A nanobody against a helical face of an ester cyclase

The surface covered by this nanobody was a largely helical patch near the N-terminus of an ester cyclase from Geodermatophilaceae. It mixed nonpolar and charged side chains and was bordered by loops and strand residues. All structures were computer models, and all effects on binding were predicted from them rather than measured.

Target sequence: MCTDAMTPAETVSAFHRALELRDDSAFGLIAEDFLQHAAGPQGREGFRQTLTTLDHDLDHPTATIHRVVAQNDLVVVQLTMHGRHVASTMPLLAELPPTGNAVAWDFIHIWRVADSSIIEHWACRDDVGLLAQVGGWPQPS

Starting nanobody sequence: QLQLVESGGGLVQAGGSMRLSCAASRNIEFFEMGWHRQAPGKQRELVAKIFPKHIEYADSVKGRFTISRDNTKNTVYLQMNSLKVEDTAVYYCAAEVTFWKLEYWGQGTQVTVSS

Predicted starting complex, target first:
């Protein structure tokens, strides 16, 4: 029997579109007990806090989506986050004064979806690349 | 696998009103739904888009057209007021899934505004 539920791919696409439009109904797509395997607090509200911090520190960043792969209940998104380093409240940047630099921060996100709800998340982040752009990483000789 | 069927088009006099409906075969709450139109000899253009809390209108219809939806009926509406002859076109319902560049389109409904 066909259900009305969005596919995993549709669900993650809707979430990213909502973020692009700054539509906070996006968090209705995140499960209340969302399980975060990347850095940051747990649950829907923890994830909201993480995104709010990114929005603040990087001045309303945007994303360029490069690749999307979906299989079964998993969706993988390769993207670059673009922003401007205007504050340093996230733990990764906490020891650095804001630089005003434009930054490009690469991610691979893995999302798990059940019943049109995002229930789980992993990420691989190019933190070294971000830090290099803001003076937080030793330069090659 | 998402089907869209438009209805409500027809002939109307300038200054009149008309409401278009778009019935979807699935829940549309988190799809970006929209109305587009194509006048004879012109390219298809966006008229309005709706997402849960975000609505966008083409400048040419602002203040005259209203997009809305009823998620319990899987239906999107376009209320068209103060119609002008230049609003004459085939109107298409669309749903977009941005990552996949996947678009679902209805077959269109003709709107003709007579002077």
């Amino acid at each position: 029997m066909c259900t009305d539920a969005m596919t995993p791919a549709e669900t993650v696409s809707a979430f990213h579109r909502a973020l692009e439009l700054r539509d906070d109904s996006a968090f209705g797509l995140i499960a209340e007990d969302f399980l975060q395997h990347a850095a940051g607090p747990q649950g829907r509200e923890g994830f909201r806090q993480t995104l709010t911090t990114l929005d603040h520190d990087l001045d309303h960043p945007t994303a360029t989506i490069h690749r999307v792969v979906a299989q079964n209940d998993l969706v993988v998104v390769q993207l670059t986050m673009h922003g401007r380093h205007v504050a340093s409240t996230m733990p990764l940047l906490a020891e650095l004064p804001p630089t005003g630099n434009a930054v490009a921060w690469d991610f691979i996100h893995i999302w798990r979806v059940a019943d049109s709800s995002i229930i789980e998340h992993w990420a691989c982040r190019d933190d070294v690349g971000l830090l290099a752009q803001v003076g937080g990483w030793p330069q090659p000789s | 696998q998402l089907q869209l069927v438009e209805s409500g088009g027809g002939l109307v006099q300038a200054g009149g009103s008309m409401r278009l409906s778009c019935a979807a075969s699935r829940n549309i709450e988190f799809f970006e739904m929209g109305w587009h139109r194509q006048a004879p000899g012109k390219q298809r253009e966006l008229v309005a888009k709706i997402f849960p809390k975000h609505i966008e209108y083409a400048d040419s219809v602002k203040g005259r057209f209203t997009i809305s939806r009823d998620n319990t009926k899987n239906t999107v509406y376009l209320q068209m007021n103060s119609l002008k002859v230049e609003d004459t076109a085939v109107y298409y319902c669309a749903a977009e899934v941005t990552f996949w560049k996947l678009e679902y389109w209805g077959q269109g409904t003709q709107v003709t505004v007579s002077s």

Numbering runs sequentially along each chain and follows no antibody scheme. At the start, the binder's CDR1 loop reached target M6, E10, R17 and L29, CDR2 lay along target A14 to S25, and CDR3 spanned the target helix around S13 and strand residues I65 and V68.

1. The interaction made by the R26H variant was predicted to be far weaker than that of the starting design. In CDR1, R26 had formed a salt bridge with target E10 and a hydrogen bond to the backbone of target A5. Histidine, shorter and mostly uncharged, probably could not replace these links, although the variant gave no reliable model to inspect. R26 stayed.

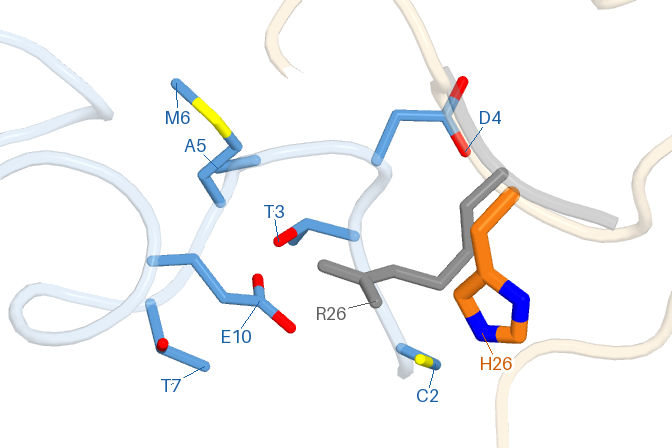
R26H laid onto the earlier design's pose near target A5 and E10, with the old side chain gray, the new one orange and target residues blue. In every panel, a dashed line is a polar contact in that particular model; some don't hold up in repeat predictions, and the text doesn't count them.

2. The F31N/K49W variant showed greatly reduced predicted binding. Binder F31 had rested against target E10, while K49 in CDR2 sat near the like charge of target R17. The variant could not be placed with confidence. Loss of the ring or the bulk of tryptophan may have outweighed any relief of repulsion, and neither edit was kept.

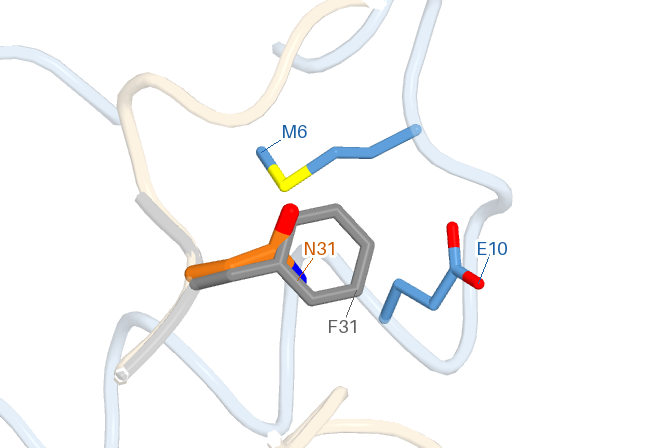
F31N laid onto the earlier design's pose beside target M6 and E10.

3. W100I gave a far better binder in the prediction and became the best design so far. The CDR3 tryptophan had covered target A9, V68, V69 and A70; isoleucine touched A9, E10 and V68. Binder Y104 gained a hydrogen bond to target E10, and binder F99 exchanged target V12 and V68 for R17. The smaller side chain may have let the loop settle against the helix.

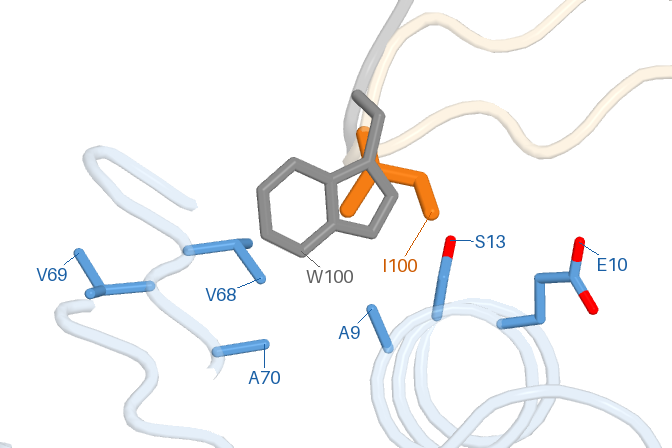
W100I among target A9, E10, V68, V69 and A70.

4. With F99L, the modelled interaction gained strength over the best design so far. Leucine kept this CDR3 position's contacts with target S13, H16 and I65, gave up R17, and reached V12, V68 and V77. Binder T98 also gained a backbone hydrogen bond to target S13. A flexible aliphatic side chain apparently fitted the valine-lined hollow better than a flat ring, and it was carried forward.

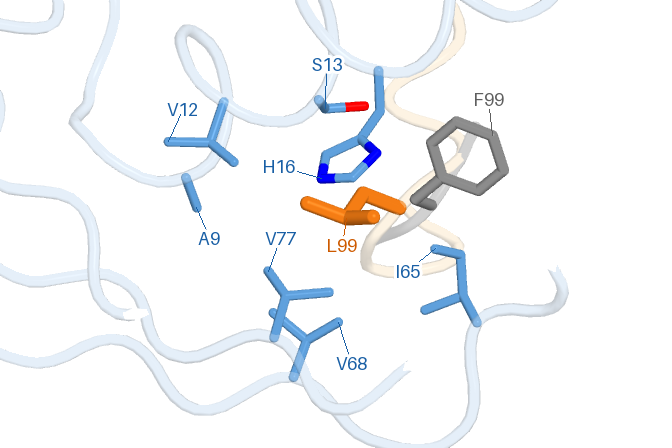
F99L among target V12, S13, H16, I65, V68 and V77.

5. The E32K/I100V variant showed sharply reduced computed binding and was set aside. Binder E32 had formed a salt bridge with target R17, and I100 had contacted target A9 and V68. No dependable pose emerged. Lysine would put a positive charge beside the arginine and valine would offer less nonpolar surface, so either edit could have contributed.

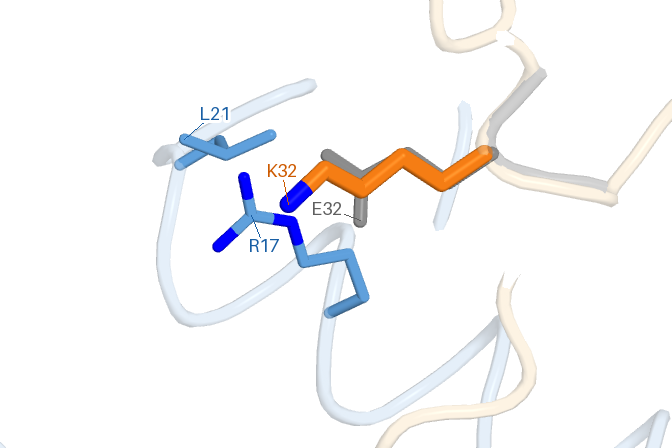
E32K near target R17 and L21.

6. F31Y/Y104G made a much worse predicted binder, and the pair was dropped. Binder Y31 kept the ring's contacts with target M6 and E10 and added a hydrogen bond to E10, while glycine removed the bond from Y104 in CDR3 to that same glutamate. Binder T98 also lost its bond to target S13. Glycine may have loosened the loop, but the trial did not separate the edits.

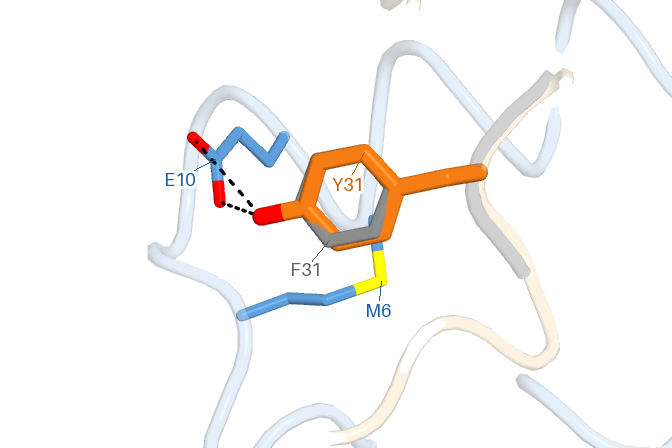
F31Y beside target M6 and E10.

7. The modelled interaction of F31D/L99P lost much strength against the best design so far, which stood. Aspartate only grazed target M6 and left E10, whose charge it shares. Proline retained just target S13 and I65 and, having no amide hydrogen, lost the backbone hydrogen bond to S13. Both charge repulsion and an emptier hollow were plausible costs.

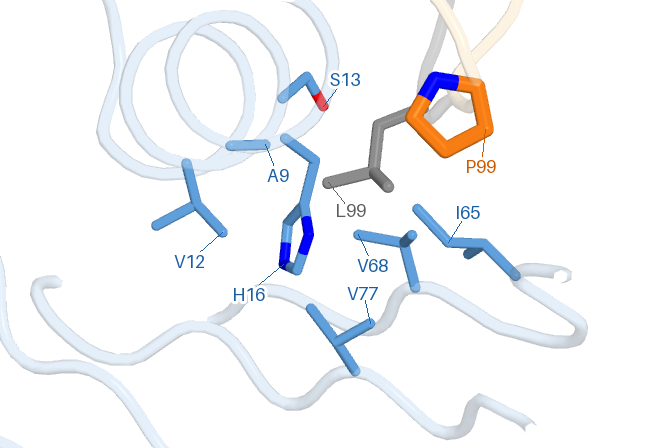
L99P among target V12, S13, H16, I65 and V68.

8. The F30L/L99Y variant showed much poorer predicted binding and was not retained. In CDR1, L30 kept target M6 and L29 but lost S25. Binder Y99 reached target R17 and hydrogen-bonded to E20, leaving V12, V68 and V77. Like the phenylalanine replaced in trial 4, this ring seemed to lie outside the valine-lined hollow, though its share of the loss was uncertain.

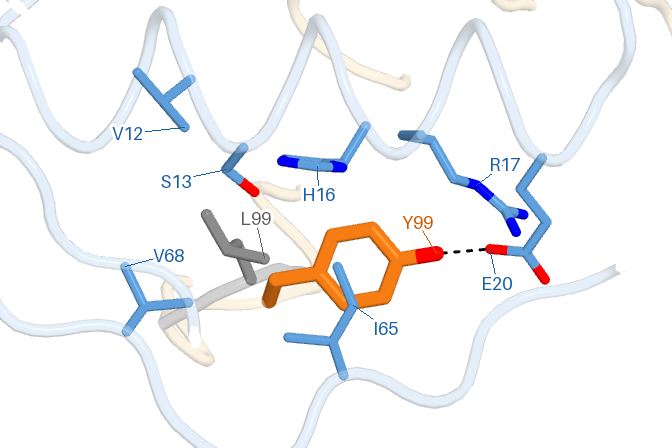
L99Y with target V12, H16, R17, E20 and V68.

9. F51W/K53V yielded a far worse binder by computation, so both edits were discarded. In CDR2, F51 had lain across target R17, A18, L21 and D23, while K53 made a backbone hydrogen bond to target D23 and a salt bridge with D24. The variant's placement was uncertain. Tryptophan may have crowded the helix, and valine could not supply the positive charge.

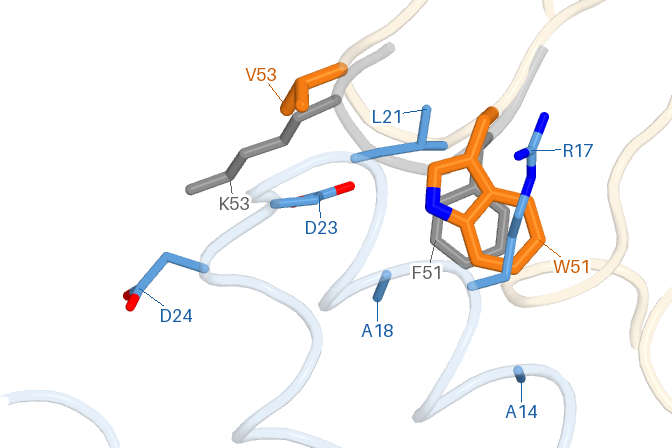
F51W/K53V near target R17, A18, L21, D23 and D24.

10. The predicted interaction of the F30Y variant kept about the strength of the best design so far. Tyrosine preserved the ring's contacts with target M6, S25 and L29 and added a hydrogen bond to the S25 backbone. That bond may only have repaid the cost of taking the hydroxyl out of water. The design kept F30.

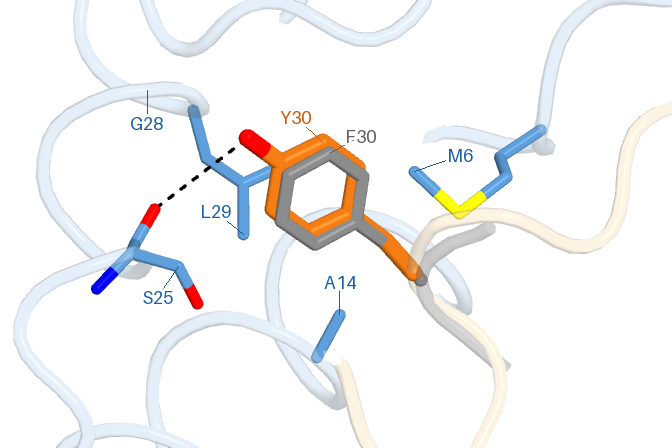
F30Y beside target M6, S25 and L29.

11. The K53H/L99W variant showed a large fall in predicted binding and was left behind. Histidine gained a hydrogen bond to target D23 and contact with S25 but gave up the D24 salt bridge. Tryptophan touched target S13, H16 and I65, losing the valines and the backbone bond to S13. The indole was probably too bulky for the hollow, though the lost charge could also have mattered.

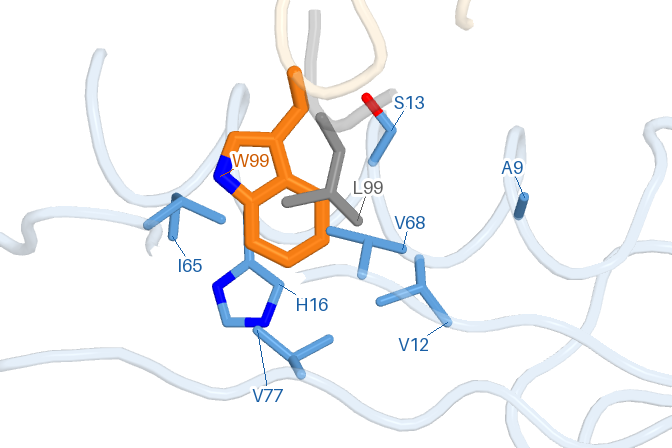
L99W among target V12, S13, H16, I65 and V77.

12. F30Y/P52L produced a better predicted binder, and both edits were carried forward. Binder Y30 contacted target M6, A14 and L29 and bonded to the S25 backbone. In CDR2, leucine settled against target D23 and S25, which proline had only brushed, although binder F51 lost contact with D23 and K53 lost its backbone bond there. Since F30Y alone had changed little, the gain probably came from L52, by itself or together with the tyrosine.

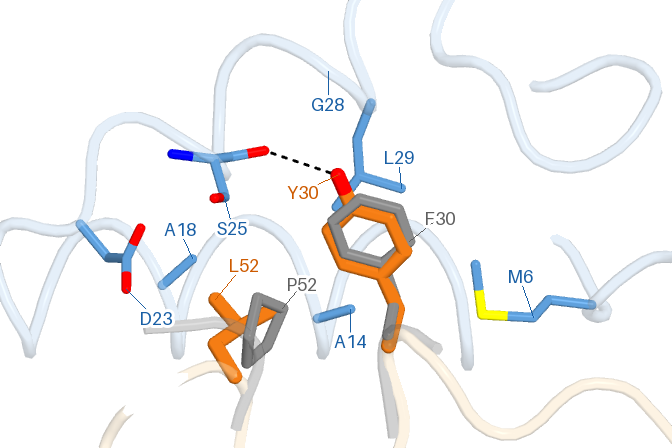
F30Y/P52L with target M6, A14, D23, S25 and L29.

13. With Y30N/L99V, the computed interaction fell far below that of the best design so far, and neither edit survived. Asparagine touched only target M6, losing A14, L29 and the bond to S25. Valine kept the backbone bond to target S13 and contact with I65 but lost V12, H16, V68 and V77. Both replacements seemed too short to cover their nonpolar patches.

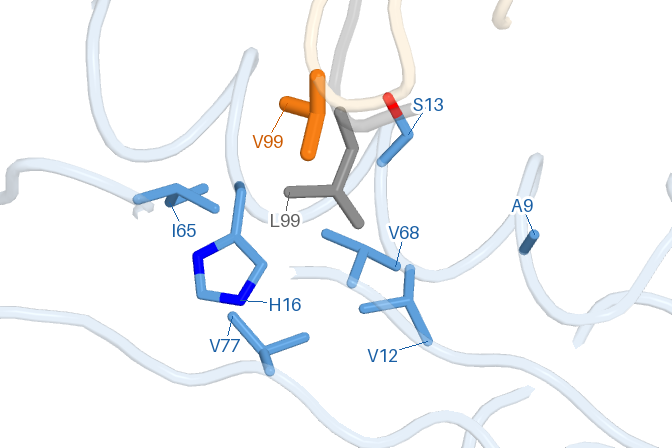
L99V among target V12, S13, H16, I65 and V68.

14. The Y30V variant showed greatly reduced modelled binding, so Y30 remained. Valine contacted target M6, E10 and A14 but reached neither L29 nor the S25 backbone. Binder L52 also lost target S25, and R26 lost its bond to target A5. Nonpolar character alone appeared insufficient here without the length to span target M6 and L29.

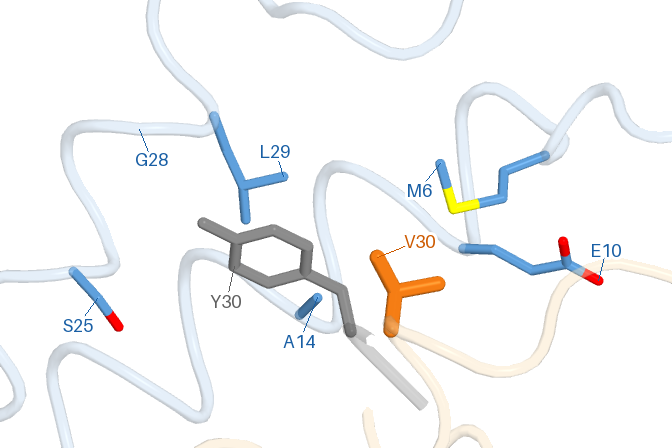
Y30V near target M6, E10, A14, S25 and L29.

15. F31Y/T98E was computed to bind better and became the best design so far. Binder Y31 added a hydrogen bond to target E10, whereas E98 in CDR3 lost threonine's backbone bond and scarcely met target S13. Binder R26 traded its bond to target A5 for a salt bridge with D4, and L52 reached target A18. These gains may explain the result, but neither edit was tested alone, and F31Y had accompanied a large loss in trial 6.

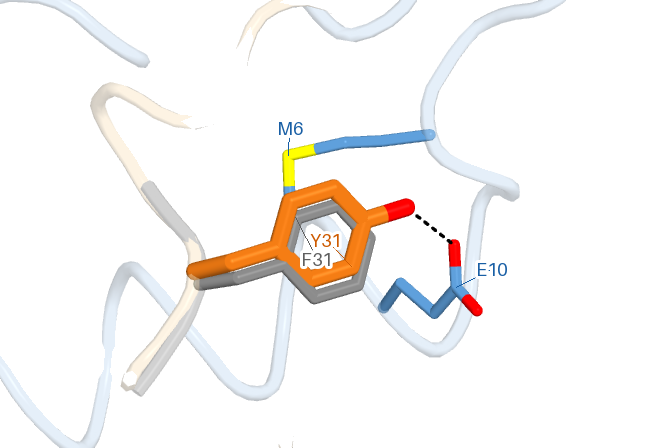
F31Y with target M6 and E10.

16. The interaction made by Y30W/Y104H lost predicted strength against the best design so far, and the pair was not adopted. Tryptophan covered target M6, A14, A26 and L29 but lacked tyrosine's bond to the S25 backbone. Histidine only skimmed target E10, which Y104 had both leaned on and hydrogen-bonded. Either missing bond could have contributed.

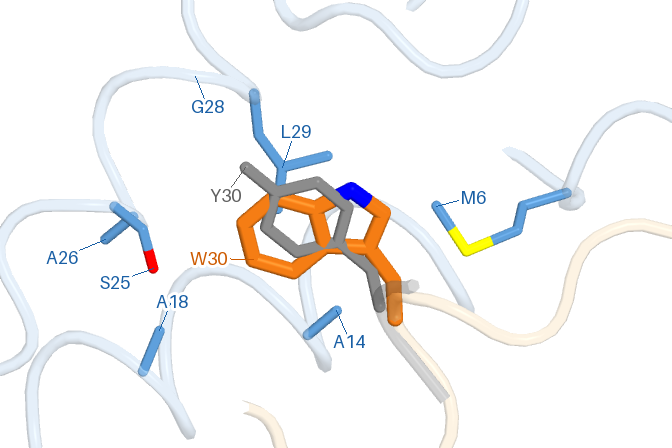
Y30W among target M6, A14, S25, A26 and L29.

17. The Y104N variant showed reduced predicted binding, and Y104 was kept. Asparagine made no consistent contact with the target, so both the packing and the hydrogen bond at target E10 disappeared. This single edit suggested that tyrosine's reach mattered, and that its removal had contributed to the losses in trials 6 and 16.

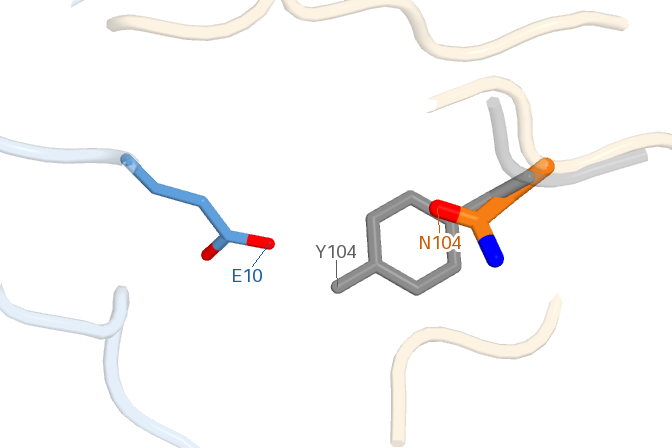
Y104N beside target E10.

The best design overall came from trial 15. It carried F30Y/F31Y/P52L/T98E/F99L/W100I, had a confidently modelled interface, and was predicted to bind far better than the start.

Final nanobody sequence: QLQLVESGGGLVQAGGSMRLSCAASRNIEYYEMGWHRQAPGKQRELVAKIFLKHIEYADSVKGRFTISRDNTKNTVYLQMNSLKVEDTAVYYCAAEVELIKLEYWGQGTQVTVSS

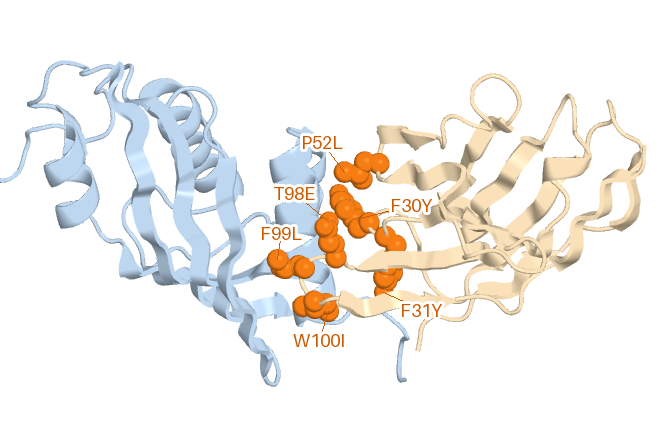
The whole final complex, with the target pale blue, the binder pale orange and the side chains that differ from the start as orange spheres.

On this target, the predictions favored a binder that surrounded target E10 with long polar partners: arginine at 26 for a salt bridge and tyrosines at 31 and 104 for hydrogen bonds, with single edits supporting R26 and Y104. In CDR3 they favored medium-sized aliphatic side chains between the target's helix and strands, leucine at 99 and isoleucine at 100. Binder position 30 did best with phenylalanine or tyrosine spanning target M6 and L29, and tyrosine there paired well with leucine at 52. Binder E32 opposite target R17, F51 against target A18 and L21, and K53 were retained, though their replacements were tested only in pairs, and the contribution of E98 remained unclear.

The predictions disfavored shortening binder residues 26, 30 or 104 and having tryptophan at 100. Variants with a ring, proline or valine at 99 also fared worse, as did those placing a like charge beside target E10 or R17, although most of that evidence came from paired edits. An added hydrogen bond or a larger side chain did not by itself ensure stronger predicted binding.